The target is a YdcF family protein from Geodermatophilaceae: MPSRGEGGAAPRVRPRWAVLRRRRTWVAAAAGGAVLVTGAALHYLVFPSSDPGLPADAVVVLAGDPEVRLPVALQLAGAGPGLLVVSAADGEVNAPARALCEAPPRDVVVLCFEPEAPQSTRTEAQAIGELVEERGWTHVTVVTSTFHMARADLLVGRCTDAEVAVVEARPRLSGVQWARQVAAEVGGLGGALFSDPC

The starting binder is a nanobody, numbered sequentially along its chain: QVQLQESGGGLVQPGGSLRLSCAASGTGSSLFFAGWYRQAPGKERELVASIYGGGYIDYAESVEGRFTISRDNVKNTLYLQMNSLKPEDTAMYYCRDYNTDSWGQGTQVTVSS

Computed backbone of the complex, before any changes:
Amino acid sequence: MPSRGEGGAAPRVRPRWAVLRRRRTWVAAAAGGAVLVTGAALHYLVFPSSDPGLPADAVVVLAGDPEVRLPVALQLAGAGPGLLVVSAADGEVNAPARALCEAPPRDVVVLCFEPEAPQSTRTEAQAIGELVEERGWTHVTVVTSTFHMARADLLVGRCTDAEVAVVEARPRLSGVQWARQVAAEVGGLGGALFSDPC
Amino acid sequence: QVQLQESGGGLVQPGGSLRLSCAASGTGSSLFFAGWYRQAPGKERELVASIYGGGYIDYAESVEGRFTISRDNVKNTLYLQMNSLKPEDTAMYYCRDYNTDSWGQGTQVTVSS
Repeated sequence: MPSRGEGGAAPRVRPRWAVLRRRRTWVAAAAGGAVLVTGAALHYLVFPSSDPGLPADAVVVLAGDPEVRLPVALQLAGAGPGLLVVSAADGEVNAPARALCEAPPRDVVVLCFEPEAPQSTRTEAQAIGELVEERGWTHVTVVTSTFHMARADLLVGRCTDAEVAVVEARPRLSGVQWARQVAAEVGGLGGALFSDPC
Repeated sequence: QVQLQESGGGLVQPGGSLRLSCAASGTGSSLFFAGWYRQAPGKERELVASIYGGGYIDYAESVEGRFTISRDNVKNTLYLQMNSLKPEDTAMYYCRDYNTDSWGQGTQVTVSS
């Protein structure tokens, strides 16, 4: 007669499908997170809304990317208040901005300031706030590179009660250069969100 | 370092024309932000025309409509086309590169009958 197999062991192997389903859930969550982060970066840092820029009591250009920023700022100042405020921050990259202080166009008044050391967007924002209070301005337009607009808006807005408009100067960057600038600005925004007010 | 060499100056009768050139040499030269200045005898050096990249151009009121500033991107050369020249345009003309804060040696323009 056939023996009774001791069928006491009932191996149930479910972990492979359960592990694969959990991996698919984590992959889907990571993909969803990457889409949201990429979408936020595209919306705020790569393709931000630019303000009209006028009317304004003054147009301010932040230091950096002078080949991109200065033409935009000059055109706005000339079309509007006839006053351009220039950050004369140190460094060879900013030399064209400092030279504009010495050789201003005829139809635009150029007012230059040096941010306090160590020079940063925060110290530029502080200097702008002091100028706004001293001059009694109520509307200020800030010109900066596309990727920097969000942080400039935040930092300058902390230092003044004046209405701040931010106008884009769009650089010609490669995809890798864009990624680097976005990463730097995410870090800067993170730091700025948890730092002191002006 | 950028070195700037002006050329094209000379003697011309009133109503005549000259074209000044400023050739930039050396590493990193661009003349993207640049201008022409002039200094008449006994006067201060004054701005004549500037180019601020992206097509923003400014002229002194005394030369607007008669002078044209331009840049050749291939040759890294700044130009000043001077038309309808007047005796009061007589001066030493200088090129300035704003990027490097460099000046040329100057070229003499003399407008005399």

The structures and all effects on binding described here are computational predictions, with nothing measured experimentally.

Should I expect p.Arg96Leu and p.Tyr98Arg to boost binding? In the binder's CDR3, Arg96 forms a salt bridge with target Glu102, and Tyr98 rests on target Ala99. No, expect a steep decline from the reference, the best design so far. The variant has no reliable docking position. Leucine cannot keep the salt bridge and arginine puts a charge beside a nonpolar residue, so either could be responsible.

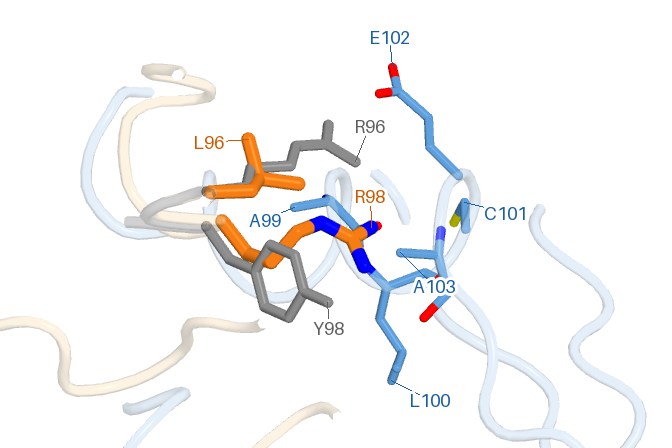
p.Arg96Leu and p.Tyr98Arg on the earlier pose near target Ala99 and Glu102, with old side chains gray, new ones orange and target residues blue. The close-ups each come from a single predicted structure, whose polar contacts are dashed; the text goes by what most predictions agree on, which may be fewer bonds.

How do p.Tyr56His and p.Asp58Asn change affinity for the target? In CDR2, Tyr56 lies against target Leu74, Gln75 and Pro105 and hydrogen-bonds to Asp107. Binder Asp58 touches target Pro105 and bonds to the Arg106 backbone, close to the like-charged Asp107. The pair is predicted to lower affinity, and its placement is uncertain. Histidine may be too short to do tyrosine's work, though the changes are not separated here.

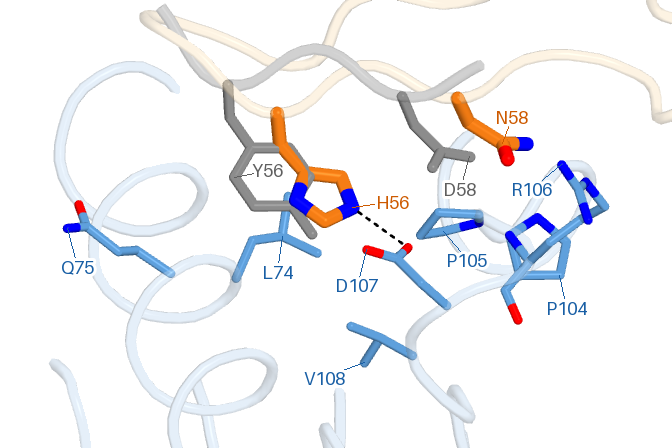
p.Tyr56His and p.Asp58Asn beside target Leu74, Gln75 and Pro105 to Asp107.

Is binding worse or better with p.Tyr52Arg? This CDR2 tyrosine nestles against target Leu74, Leu100 and Pro105 and hydrogen-bonds to the Ala103 backbone. Much worse, the prediction says, with no dependable binding mode. A charged side chain probably suits this hydrophobic patch poorly.

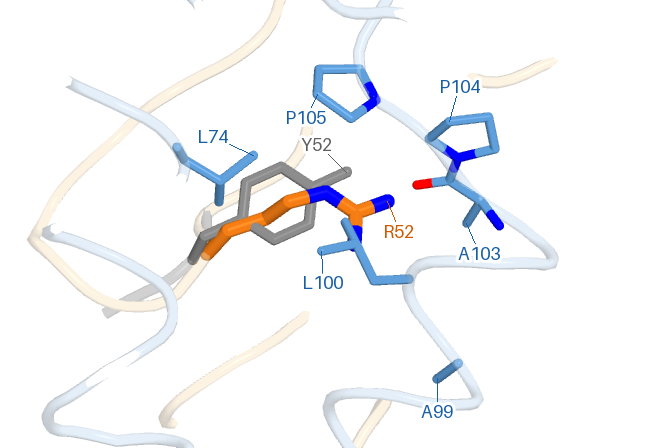
p.Tyr52Arg on the earlier pose, among target Leu74, Leu100, Ala103 and Pro105.

Do p.Tyr56Arg, p.Asp58Tyr, p.Tyr59Thr and p.Tyr98Met strengthen the binder's hold? Binder Tyr56 and Asp58 grip the target's Pro105 to Asp107 loop, Tyr59 bonds through its backbone to target Arg106, and Tyr98 meets target Ala99. No, predicted binding gets weaker. The complex is too uncertain to reveal new contacts, but rebuilding so much of CDR2 may loosen its fit to that loop.

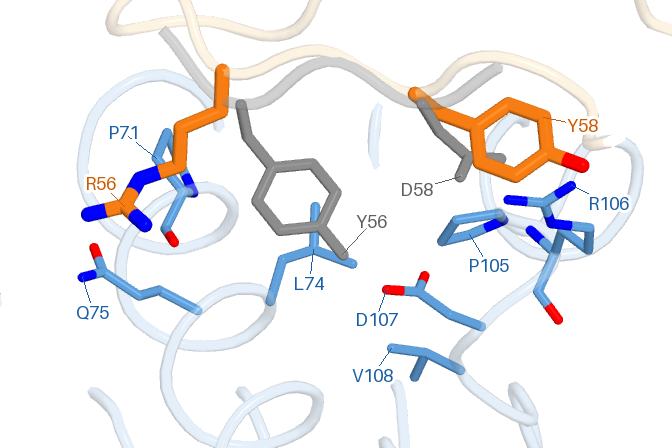
p.Tyr56Arg and p.Asp58Tyr on the earlier pose, near target Leu74, Gln75 and Pro105 to Asp107.

Do p.Asp58Asn and p.Tyr98Phe sacrifice binding strength? Binder Asp58 contacts target Pro105 and Arg106 near the acidic Asp107, while Tyr98 leans on target Ala99. No, modelled strength is roughly preserved, and the starting design remains the reference. Asn58 keeps the old contacts and hydrogen-bonds to target Asp107, and Phe98 still reaches Ala99. Easing the charge repulsion brings no evident net gain.

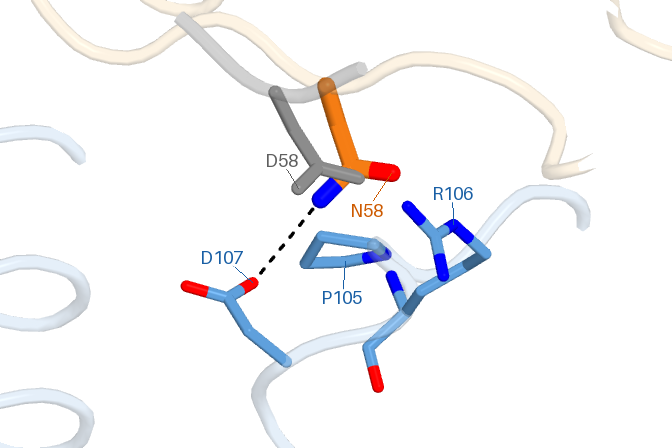
p.Asp58Asn next to target Pro105, Arg106 and Asp107.

Should I expect p.Gly54Ser to boost binding? This CDR2 glycine only grazes target Pro71. No, expect a large decline, with no convincing docked structure. The slight contact does not explain this; the loop may need glycine's flexibility or lack room for a side chain.

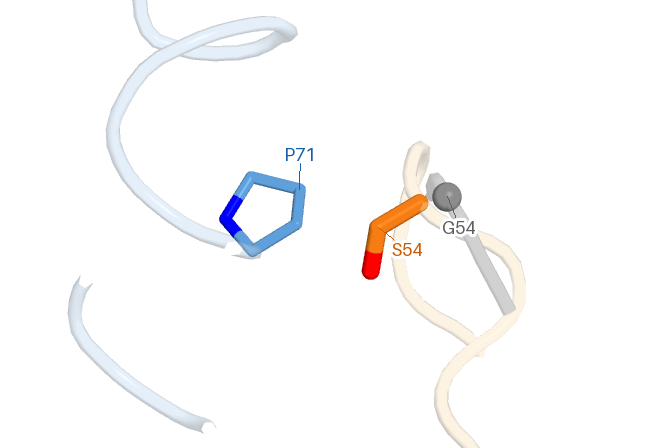
p.Gly54Ser on the earlier pose, beside target Pro71.

How do p.Tyr59Arg and p.Asn99Ile change affinity? Binder Tyr59 has its backbone bond to target Arg106, and Asn99 in CDR3 just brushes target Ala95 and Pro96. They are predicted to raise it greatly, and this variant becomes the reference. Arg59 keeps the backbone bond, while Ile99 settles onto target Pro96. Binder Phe32 gains target Pro71, and Tyr52 gains packing with Ala103 and a bond to the Pro104 backbone. Binder Phe33 leaves target Pro66 and Glu67, and binder Glu64 loses its salt bridge to Arg106. Isoleucine plausibly suits the nonpolar proline, but neither change is tested alone.

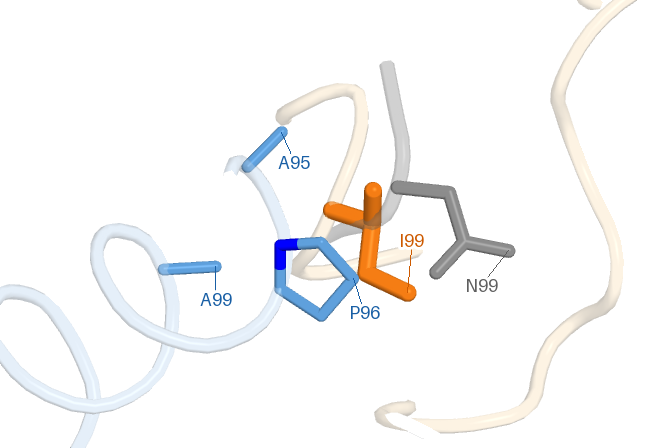
p.Asn99Ile near target Ala95, Pro96 and Ala99.

Is binding worse or better with p.Phe32Trp, p.Tyr56His, p.Tyr98Phe and p.Ile99Glu? Phe32 in CDR1 touches target Glu67 and Pro71, and Tyr56 stretches from target Leu74 to Val108, bonding to Asp107. Binder Tyr98 and Ile99 cover target Ala103 and Pro96, respectively. The computed result is far worse, without a trustworthy pose. A charge against Pro96 is one suspect, and histidine at 56 is another.

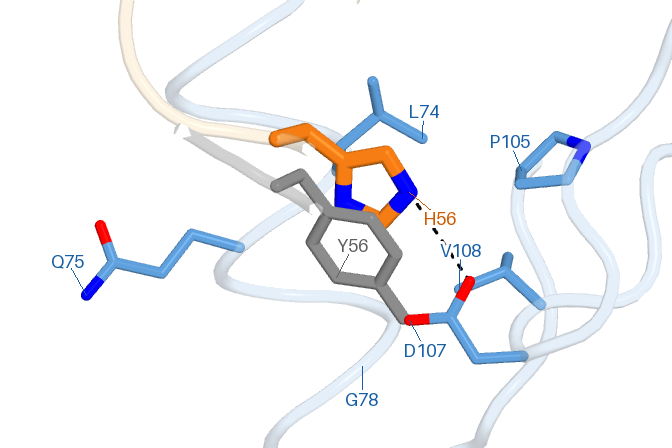
p.Tyr56His near target Leu74, Gln75, Pro105, Asp107 and Val108.

Do p.Phe33Tyr and p.Asp58Asn strengthen the binder's hold? Phe33 in CDR1 sits on target Leu70 and Pro96. Binder Asp58, still near target Asp107, now adds a salt bridge with Arg106 to its earlier contacts. No, predicted binding gets much weaker, and the variant cannot be placed with confidence. Either the added hydroxyl or the lost charge could be the cause.

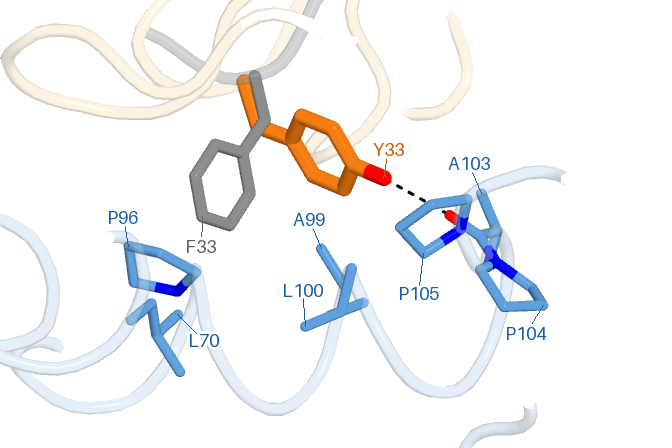
p.Phe33Tyr among target Leu70, Pro96, Leu100 and Ala103.

Does p.Asp58Asn alone sacrifice binding strength? Binder Asp58 lies against target Pro105 and Arg106, holding the latter by its backbone and its charge. Yes, much of the predicted strength is lost, along with any clear pose. This change is enough to account for the previous decline. The salt bridge probably matters here, whereas Asp58 had none in the starting design, which tolerated asparagine alongside Phe98.

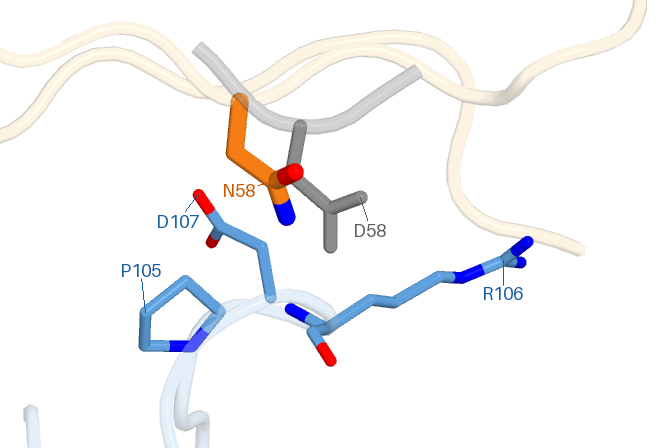
p.Asp58Asn beside target Pro105, Arg106 and Asp107.

Should I expect p.Phe32Tyr, p.Gly53Asn, p.Gly55Leu and p.Tyr98Met to boost binding? Binder Phe32 meets target Glu67 and Pro71, the CDR2 glycines skim target Pro71 and Gln75, and Tyr98 touches target Ala103. No, expect a sharp decline and no settled binding mode. Replacing the glycines may crowd the target helix, though the other changes could contribute.

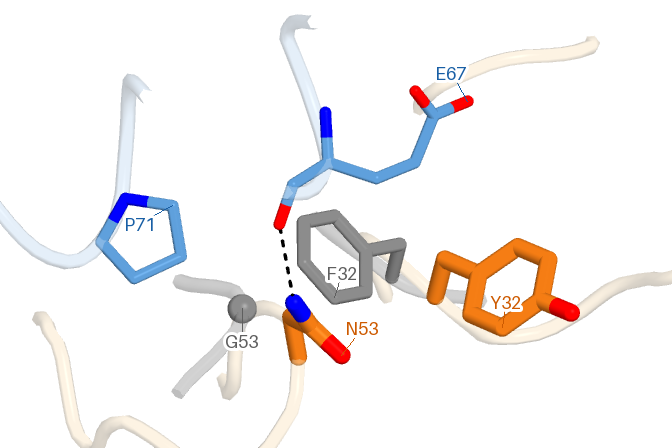
p.Phe32Tyr and p.Gly53Asn near target Glu67 and Pro71.

How do p.Phe33Tyr and p.Tyr52Ile change affinity? Binder Phe33 covers target Leu70 and Pro96. Tyr52 contacts target Leu74, Leu100, Ala103 and Pro105 and bonds to the Ala103 and Pro104 backbones. Predicted affinity is about unchanged, so the reference stays. Ile52 retains only target Leu74, while Tyr33 moves onto Ala99 and Leu100 and takes over the bond to Ala103. Binder Tyr56 loses target Gln75 and Val108. The new tyrosine seems to compensate for the old one.

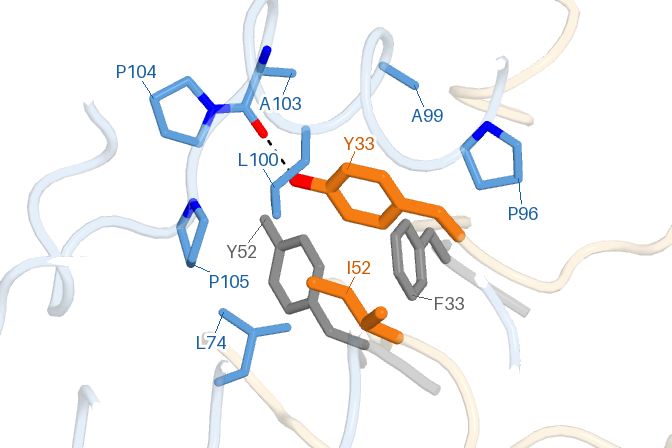
p.Phe33Tyr and p.Tyr52Ile around target Leu74, Ala99, Leu100 and Ala103.

Is binding worse or better with p.Phe33Tyr, p.Tyr52Ile, p.Asp58Asn and p.Tyr98Phe together? Binder Phe33 and Tyr52 cover the patch around target Leu70 and Leu100, Asp58 pairs with target Arg106, and Tyr98 rests on target Ala103. Better, by prediction, and all four enter the reference. The binder shifts, putting Tyr33 on target Leu100 and Pro105 and Ile52 on Leu74 and Pro105. Asn58 and Phe98 only brush target Asp107 and Ala103, respectively. Binder Phe32 trades target Pro71 for Pro66, Leu70 and Pro96, while Tyr56 leaves Pro105 and Val108. This repacking may make the Arg106 salt bridge dispensable. The changes at 58 and 98 distinguish this variant from the previous one, but their shares are unknown.

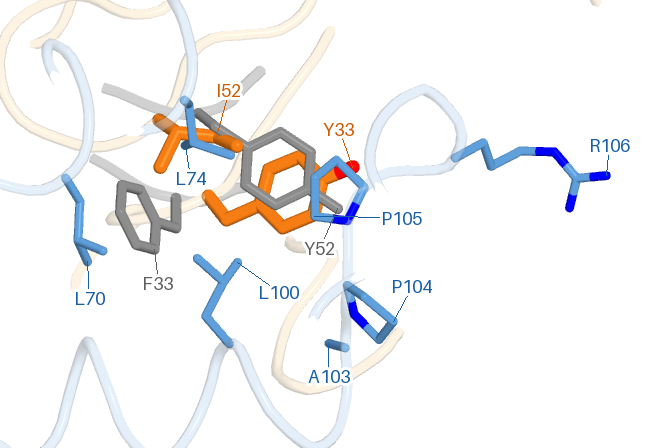
p.Phe33Tyr and p.Tyr52Ile among target Leu70, Leu74, Leu100 and Pro105.

Do p.Phe32Lys, p.Tyr33Gly, p.Tyr56Arg and p.Ile99Leu strengthen the binder's hold? Binder Phe32 spans target Pro66, Glu67, Leu70 and Pro96, and Tyr33 covers Leu100 and Pro105. Binder Tyr56 lines target Pro71, Leu74 and Gln75 and bonds to Asp107, while Ile99 meets target Ala99. No, modelled binding gets far weaker, with no credible pose. Stripping away these aromatic rings probably removes much of the nonpolar packing.

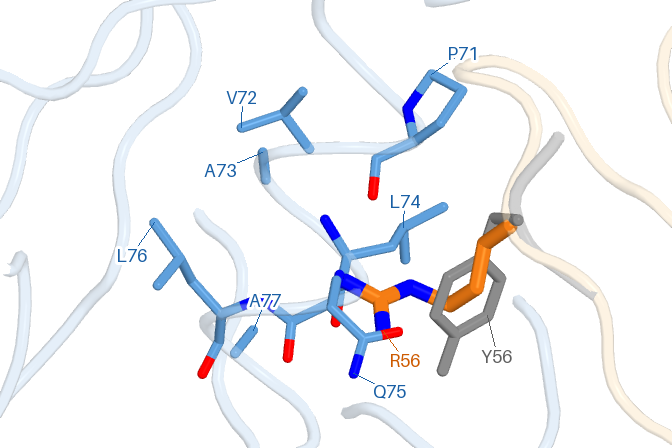
p.Tyr56Arg on the earlier pose, beside target Pro71, Leu74 and Gln75.

Does p.Asp101Asn sacrifice binding strength? This CDR3 aspartate has no lasting contact with the target in the reference. No, predicted strength improves, and the change is carried forward. Asn101 makes no consistent contact either, so contacts do not explain the gain. Aspartate sat near target Glu102 in the starting design, so relief of longer-range repulsion is one possibility.

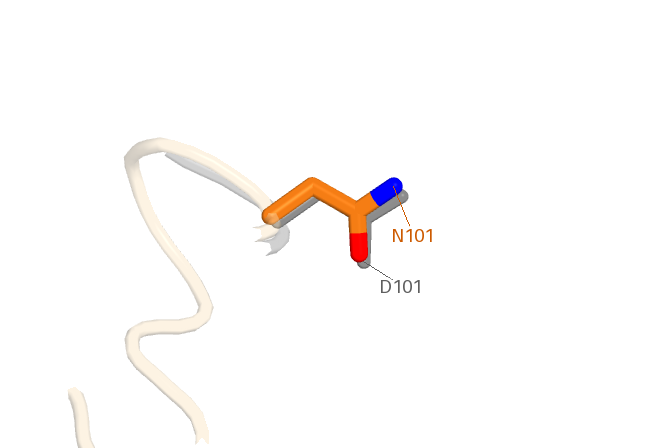
p.Asp101Asn, with no target residue close enough to be drawn.

Should I expect p.Tyr33Trp and p.Gly53Met to boost binding? Binder Tyr33 fits against target Leu100 and Pro105, and Gly53 lightly touches target Glu67 and Pro71. No, expect a large decline, with the docking unresolved. Both changes add bulk, and either might overfill the available space.

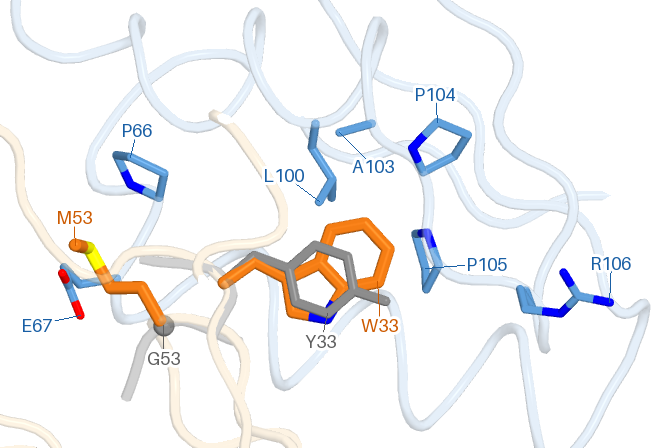
p.Tyr33Trp and p.Gly53Met on the earlier pose, near target Glu67, Leu100 and Pro105.

How do p.Arg59Tyr and p.Phe98Tyr change affinity? Binder Arg59 has no persistent target contact, and Phe98 only grazes target Ala103. Restoring these starting residues is predicted to lower affinity greatly. The binder shifts: Tyr59 bonds through its backbone to target Arg106, Tyr98 presses on Ala103, Tyr56 regains Pro105 and Ile99 regains Pro96. However, binder Tyr33 and Ile52 lose target Pro105, and Gly54 loses a backbone-to-backbone bond with target Glu67. Those losses may outweigh the recovered contacts.

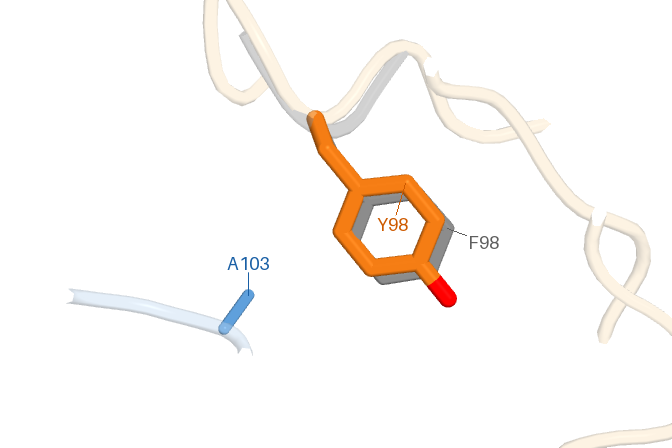
p.Phe98Tyr beside target Ala103, with the old binder laid onto the new pose.

Is binding worse or better with p.Ile52Pro, p.Gly55Ala, p.Phe98Gly and p.Ile99Asn? Binder Ile52 sits among target Leu74, Leu100 and Pro105, and Ile99 lies on target Ala99. Binder Gly55 and Phe98 skim target Pro71 and Ala103, respectively. Much worse, the prediction says, and no reliable complex emerges. Proline may distort CDR2 while the CDR3 changes remove hydrophobic surface, but the effects cannot be separated.

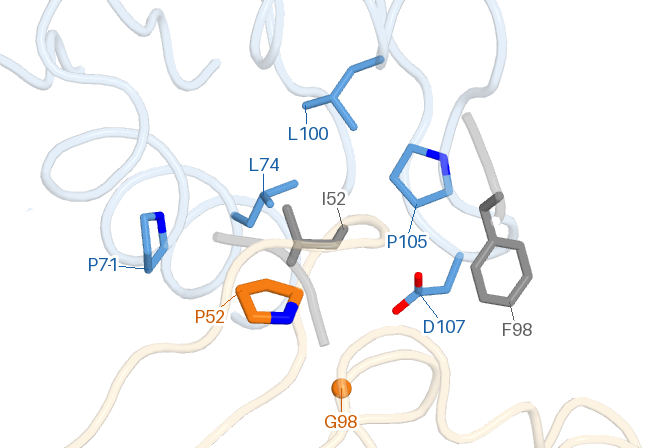
p.Ile52Pro and p.Phe98Gly, with target Pro71, Leu74, Leu100 and Pro105.

The best design overall carries p.Phe33Tyr, p.Tyr52Ile, p.Asp58Asn, p.Tyr59Arg, p.Tyr98Phe, p.Asn99Ile and p.Asp101Asn. It has a confidently modelled interface and is predicted to bind far better than the start: QVQLQESGGGLVQPGGSLRLSCAASGTGSSLFYAGWYRQAPGKERELVASIIGGGYINRAESVEGRFTISRDNVKNTLYLQMNSLKPEDTAMYYCRDFITNSWGQGTQVTVSS

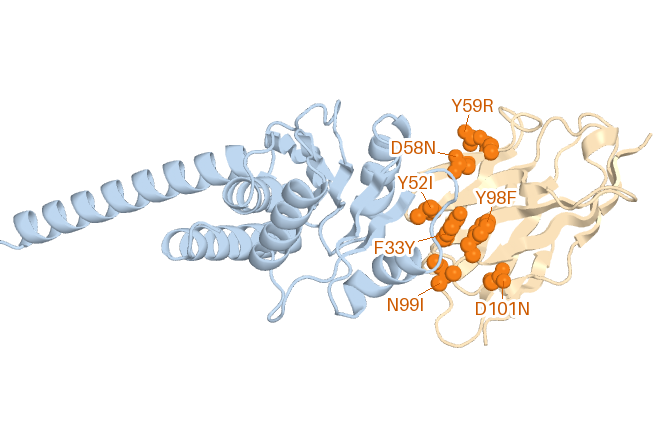
The whole final complex, with the target pale blue, the binder pale orange and side chains that differ from the start as orange spheres.

What does this target want from a binder? The predictions favor hydrophobic and aromatic side chains across its helices and the adjoining loop. Binder Phe32 covers target Pro66, Glu67, Leu70 and Pro96, while Tyr33 and Ile52 share Leu100 and Pro105, with Ile52 also reaching Leu74. Binder Ile99 covers target Ala99. Tyrosine suits binder position 56, where it lies along target Pro71, Leu74 and Gln75 and hydrogen-bonds to Asp107. Target Glu67 provides a polar anchor, bonding to the backbone of binder Gly54 and forming a salt bridge with framework Arg71.

The predictions also favor neutral Asn101 and keeping Arg59 and Phe98, although these make little or no direct contact. They argue against arginine at binder position 52 and against replacing the glycines at 53 to 55, though only Gly54 is tested alone. Variants that put a charge at binder position 32, 56 or 99 also fare poorly, always alongside other changes. Position 58 depends on its surroundings: aspartate is favored while it pairs with target Arg106, and asparagine fits once the neighboring interface is repacked.